Designing a minibinder against a bacterial four helix bundle protein

The target is a four helix bundle protein from Bacteria.

Target sequence: MQKFDLEDRTTEFAKRVIRLCKAVPKNSMNNRLIGQVVGSAGSVGANYREANDSLGKKDFVHRLKISRKESKEAIHWLELIAEANPELKTRMNDLFNEAKELRNILSAIIKKVEK

Starting minibinder sequence: MNEREEKIADLLARLIAKSPGEAKAVSVNLLDELVTGDNDPEYLERNMARMRRVFAGTPLEAEAERVLELLEQ

A model of the two together, with the target as the first chain:
């Protein structure tokens, strides 16, 4: 088995984003995009961990929704990085899929708990 | 998800709402497995063992054991 617990999975996602960003050419446009995606990717796990430390249903759902928002923002920034750097696009496919899977997982958990 | 899986998911959602810290996290991990439809027996077994350990002696132990019983079917 190589499946991470969800806390570790969100950390691994952020690490993979950091590794991608190390491969992105350094210029003023890319430097802005890198800053945005690293922030969003790191915030997915940070907010997920805060959700697990929360008390009660309302606080948990609130924090999980923030984590999901950050995953959606990470997808957006990854799309912009791919546009600015087409040579990285194929390399980014698995990372795109992981960001979307995290969004979908968080959405499904929110939906189930919020009821 | 089938009817059994929906029942498990509902129980897990209640455990998530009532539990703090590690108890909440393990309950989320098991819900993750159900909602993704992954078939990873090692991940499932690891988190089921963790749930049994973490909820032992707590007011929610009986609810956690019900989840575990349904998962083992």
């Amino acid at each position: 088995m190589q499946k991470f617990d969800l806390e570790d999975r969100t950390t691994e996602f952020a690490k993979r984003v950091i590794r991608l960003c190390k491969a992105v050419p350094k210029n003023s446009m890319n430097n802005r995009l890198i800053g945005q995606v690293v922030g969003s990717a790191g915030s997915v796990g940070a907010n997920y961990r805060e959700a697990n430390d929360s008390l009660g249903k309302k606080d948990f759902v609130h924090r999980l929704k923030i984590s999901r928002k950050e995953s959606k923002e990470a997808i957006h920034w990854l799309e912009l990085i791919a546009e600015a750097n087409p040579e990285l696009k194929t390399r980014m496919n698995d990372l795109f899929n992981e960001a979307k899977e995290l969004r979908n997982i968080l959405s499904a958990i929110i939906k189930k708990v919020e009821k | 998800m089938n009817e059994r899986e929906e029942k498990i998911a509902d129980l897990l959602a209640r455990l998530i709402a009532k539990s703090p810290g590690e108890a909440k996290a393990v309950s989320v991990n098991l819900l993750d497995e159900l909602v993704t439809g992954d078939n990873d027996p090692e991940y499932l077994e690891r988190n089921m063992a963790r749930m049994r350990r973490v909820f032992a002696g707590t007011p929610l132990e009986a609810e956690a054991e019900r989840v575990l019983e349904l998962l083992e079917q």

All structures and binding outcomes described here are predictions drawn from computed models of the interface, not measurements.

1. The L31E substitution is predicted to hurt binding. In the starting design, L31 on binder helix 2 rests against target I109 and K112. The variant cannot be placed on the target with confidence, but a carboxylate is probably a poor replacement for leucine beside the nonpolar I109. The starting design is kept.

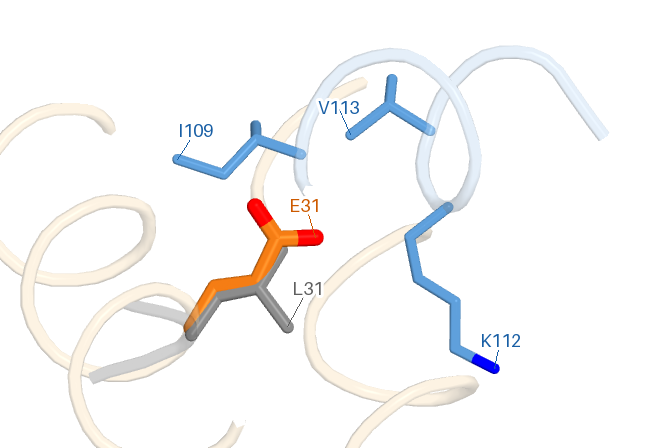
L31E laid onto the earlier design's pose near target I109, K112 and V113, with the old side chain in gray, the new one in orange and target residues in blue. These views use one predicted model apiece and draw its polar contacts as dashes; the description keeps to bonds found in a majority of the models.

2. A13D is expected to make the binder bind the target worse. A13, on binder helix 1, sets its methyl group against target K112 and V113. No reliable arrangement emerges for the aspartate variant. Any attraction to the lysine may be outweighed by the cost of fitting a larger, charged group next to the valine, and the substitution is dropped.

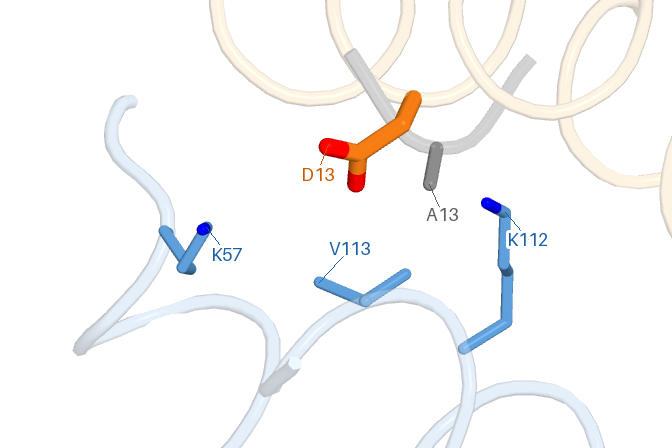
A13D with target K57, K112 and V113.

3. Predicted binding deteriorates after Y43V. Y43, on binder helix 3, lies against target K3, and an aromatic ring offers a broad surface for the aliphatic stem of a lysine. Valine may be too short to do the same, although the modelled complex is too uncertain to show this. Tyrosine stays.

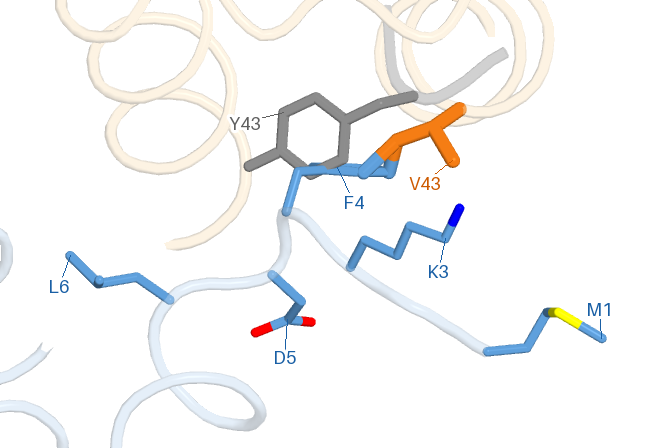
Y43V with target M1, K3, F4, D5 and L6.

4. The N29Y substitution greatly hurts computed binding. N29, on binder helix 2, touches target D5 and hydrogen bonds to the backbone of target L6. The variant has no dependable bound structure. A bulky ring plausibly cannot fit where the compact amide approaches the target main chain, and asparagine is retained.

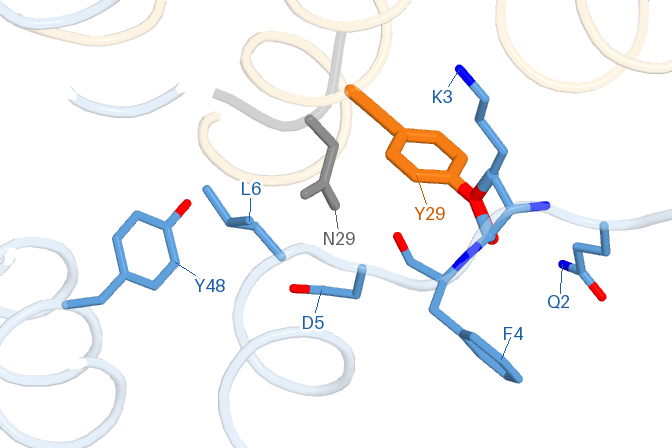
N29Y with target Q2, K3, F4, D5, L6 and Y48.

5. R46Q makes the binder a worse partner for the target in the prediction. From binder helix 3, R46 donates a hydrogen bond to the backbone of target K3 and forms a salt bridge with target D5. The contacts of glutamine are uncertain, but its shorter reach and lack of charge could account for the loss. It is not adopted.

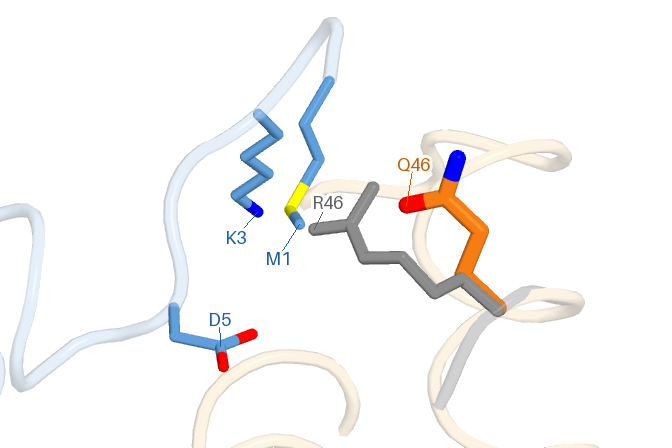
R46Q with target M1, K3 and D5.

6. Modelled binding weakens after L31A. The substitution removes most of the helix 2 side chain that meets target I109 and K112, and leaves the binder's placement in doubt. Since alanine and glutamate both fare worse, the nonpolar bulk of leucine itself appears to matter, beyond any penalty for charge. Leucine remains.

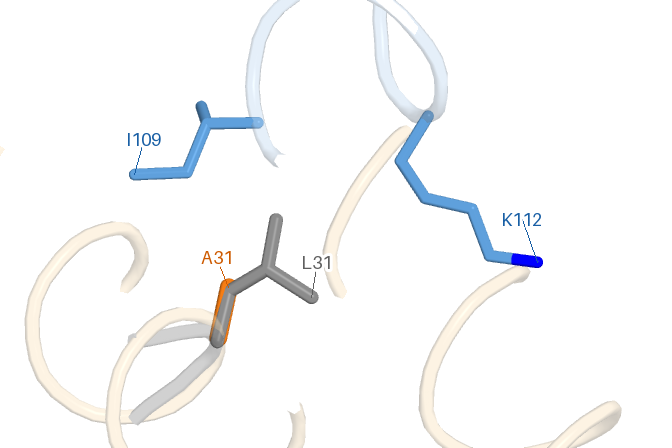
L31A laid onto the earlier design's pose, with target I109 and K112.

7. The R46K substitution is predicted to impair binding. Lysine keeps the positive charge that pairs with target D5, yet this variant also lacks a trustworthy pose. Taken with R46Q, the result suggests that charge alone is insufficient, and that the guanidinium group of arginine suits engaging D5 and the target K3 backbone together. Arginine is kept.

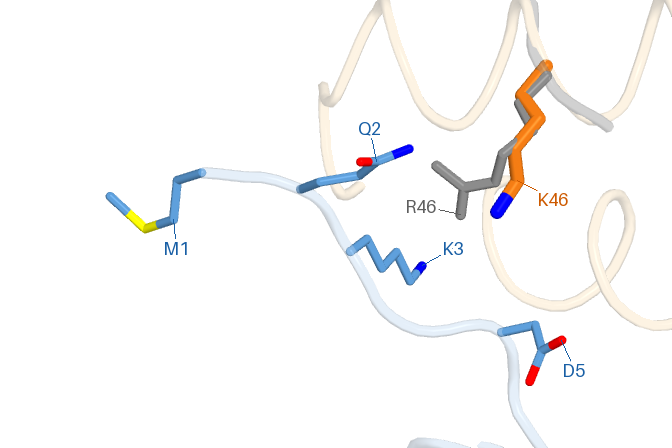
R46K with target M1, Q2, K3 and D5.

8. With Y43N, the binder is expected to bind less well. The ring that lies against target K3 gives way to a small amide whose contacts cannot be assigned reliably. Neither nonpolar valine nor polar asparagine replaces tyrosine, which points to a need for its size or flat surface. The starting design is still the best design so far.

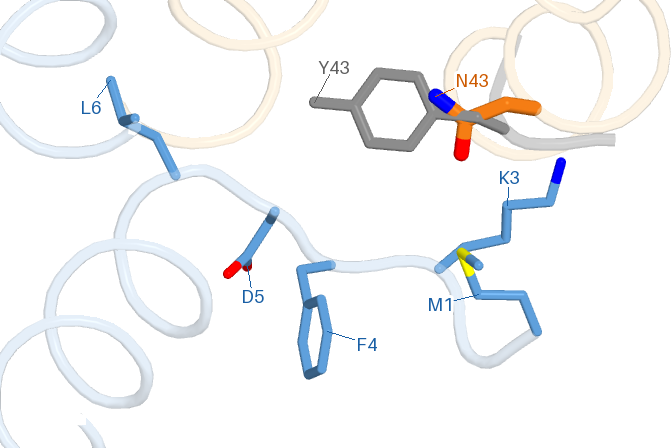
Y43N with target M1, K3, F4, D5 and L6.

9. Predicted binding improves greatly after D32Y. On binder helix 2, D32 only grazes target K3, L6 and I105, whereas Y32 packs against them and hydrogen bonds to target R9. The ring probably fills a largely nonpolar space that aspartate leaves open, while also offering a polar group to the arginine. Elsewhere, binder T36 gains a hydrogen bond to target K3, and binder D40 comes to rest on the same lysine. The salt bridge from binder D10 to target K112 is lost, as are the hydrogen bonds from binder G21 and N29 to the backbones of target N52 and L6, respectively. The D32Y variant becomes the best design so far.

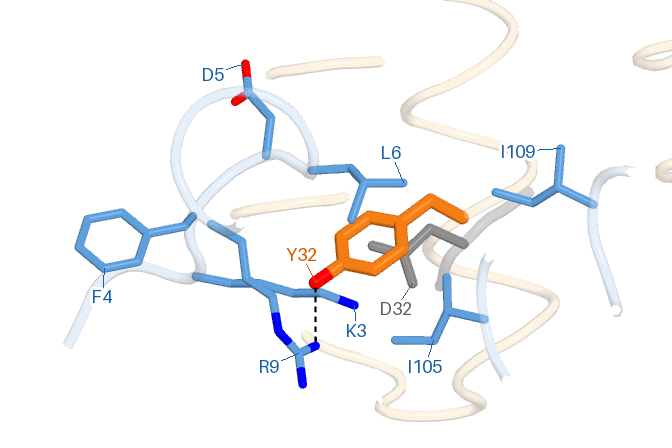
D32Y with target K3, F4, D5, L6, R9, I105 and I109.

10. The M1V substitution hurts modelled binding. In the design carrying Y32, M1 in the binder's N-terminal loop leans on target K112. Valine makes no persistent contact with the target, and binder K24 also loses its packing against target F60. The long, flexible methionine may reach a surface that valine cannot, and it is retained.

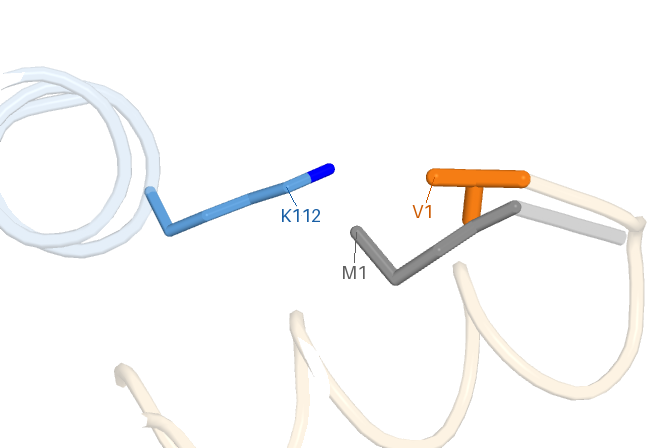
Binder M1V with target K112.

11. I16F is predicted to make the binder bind far worse. I16, on binder helix 1, nestles against target F60 and V113, while the phenylalanine variant finds no convincing position on the target. Both side chains are hydrophobic, so the likely problem is a rigid ring too large for the space. Isoleucine stays.

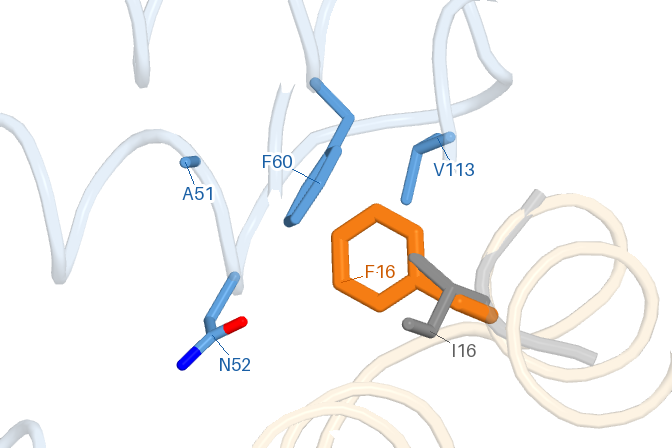
I16F laid onto the earlier design's pose, with target A51, N52, F60 and V113.

12. Computed binding deteriorates sharply after A13V. In the best design so far, binder A13 touches target V113, and valine touches K112 as well. Binder N29 regains its hydrogen bond to the target L6 backbone, while binder N47 gains a hydrogen bond and R50 a salt bridge to target D5. Along helix 1, however, binder I16 loses target V113 and binder A17 loses target K57. The branched side chain may prop this helix away from the target, at a cost the added contacts do not repay. Together with A13D, this suggests that the position needs a very small residue, and alanine is kept.

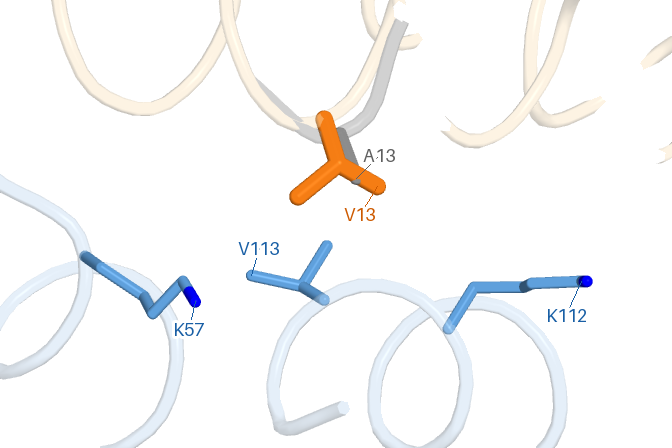
A13V with target K57, K112 and V113.

13. The N29Y substitution, now made alongside Y32, again greatly hurts predicted binding. Here binder N29 rests on target D5 without the hydrogen bond to target L6, and the variant's pose is once more unresolved. Because the penalty recurs with no such bond to lose, the bulk of tyrosine seems the likelier cause. The substitution is discarded.

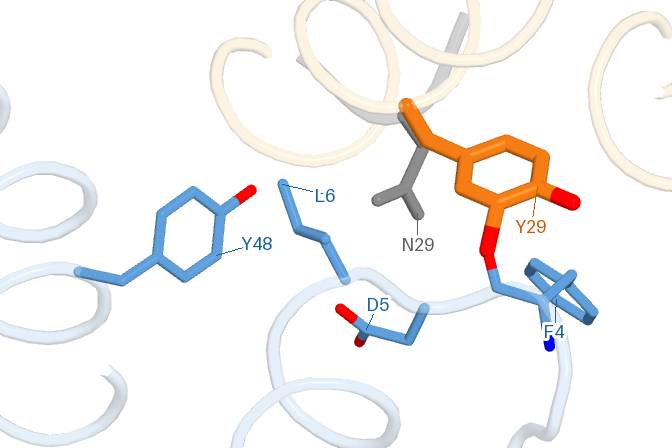
N29Y with target F4, D5, L6 and Y48.

14. E33W is expected to make the binder hold the target less tightly. E33, on binder helix 2, forms a salt bridge with target K3, but tryptophan merely brushes that lysine, and binder N29 loses its contact with target D5. Unlike the ring at neighbouring position 32, this one apparently finds little to pack against and costs a charge pair. Glutamate remains.

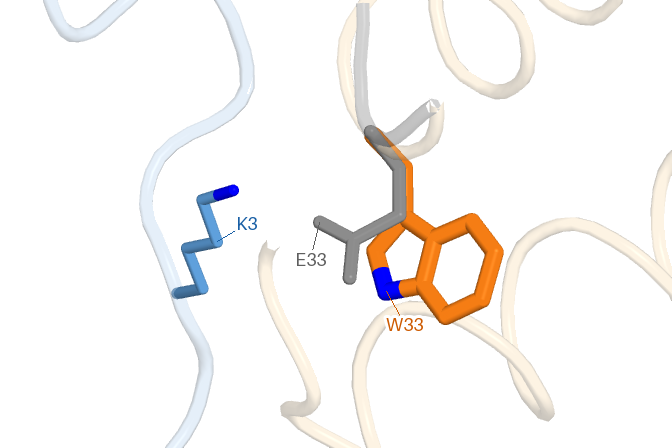
E33W with target K3.

15. Modelled binding improves after P20S. P20, in the loop between binder helices 1 and 2, has no lasting contact with the target, and serine only skims target S54 and L55. These contacts do not explain the gain, though removing proline's backbone constraint might let the loop settle more favorably. S20 joins Y32 in the best design so far.

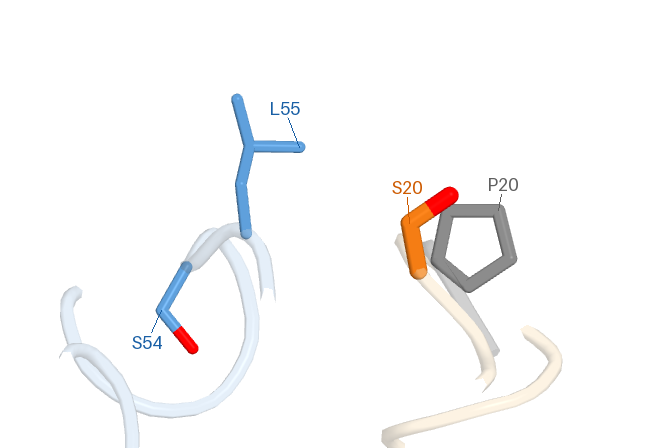
P20S with target S54 and L55.

16. The K24R substitution is predicted to help binding. K24, on binder helix 2, lies against target N52 and F60. Arginine preserves this packing and adds hydrogen bonds to the backbones of target A51, N52 and S54, and to the S54 side chain. Its guanidinium group can donate in more directions than a lysine amine, which probably suits the carbonyls exposed where the target helix runs into a loop. Elsewhere, binder N29 recovers its hydrogen bond to the target L6 backbone, and binder R46 and R50 regain salt bridges with target D5, while binder Y32 loses a contact with D5. The substitution is carried forward.

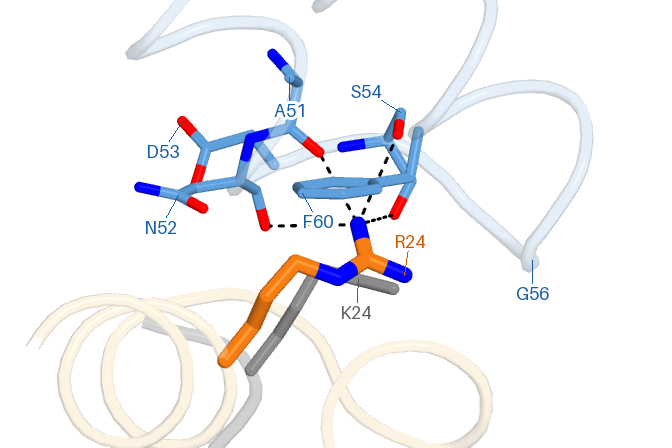
K24R with target A51, N52, D53, S54, G56 and F60.

17. With A17G, the binder is predicted to bind the target about as well as before. A17, on binder helix 1, sits against target K57, whereas glycine makes only glancing contact with target G56 and K57. The methyl group therefore seems to contribute little. The best design so far is unchanged.

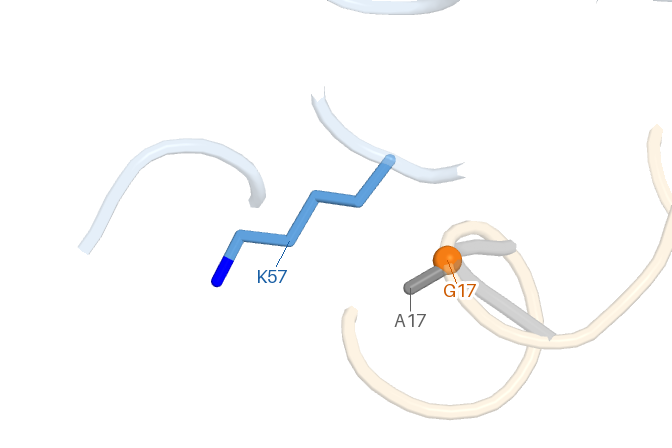
A17G with target G56 and K57.

The best design overall carries D32Y, P20S and K24R. It is predicted to bind far better than the starting design, and its interface is modelled with confidence.

Final sequence: MNEREEKIADLLARLIAKSSGEARAVSVNLLYELVTGDNDPEYLERNMARMRRVFAGTPLEAEAERVLELLEQ

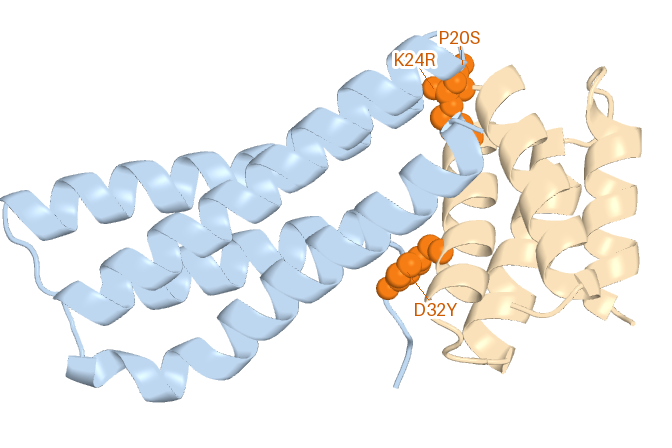
The whole final complex, with the target in pale blue, the binder in pale orange and the side chains that differ from the start as orange spheres.

The predictions favor a binder whose helix 2 covers the target's nonpolar surface with well-fitted side chains. Tyrosine at binder position 32, the source of the largest gain, packs against target K3, L6 and I105 and hydrogen bonds to R9, while leucine at 31 meets target I109 and K112. Binder V28, V35 and T36 extend this surface, although no trial tests them. Arginine is preferred to lysine at binder position 24, where it reaches the target backbone around N52, and serine is preferred to proline at 20. On helix 1, the models favor a small alanine at 13 and isoleucine at 16, facing target V113 and F60, while position 17 tolerates glycine. Methionine does better than valine at the binder's N terminus.

Around target K3 and D5, the predictions favor complementary charges and specific shapes on the binder: a compact asparagine at 29, glutamate at 33, an aromatic tyrosine at 43, and arginine rather than lysine or glutamine at 46. They disfavor acidic residues at 13 and 31, smaller side chains at 31 and 43, and trading the salt bridge at 33 for a large ring. The heaviest predicted penalties come from added bulk at binder positions 13, 16 and 29, where the fit appears to be close already.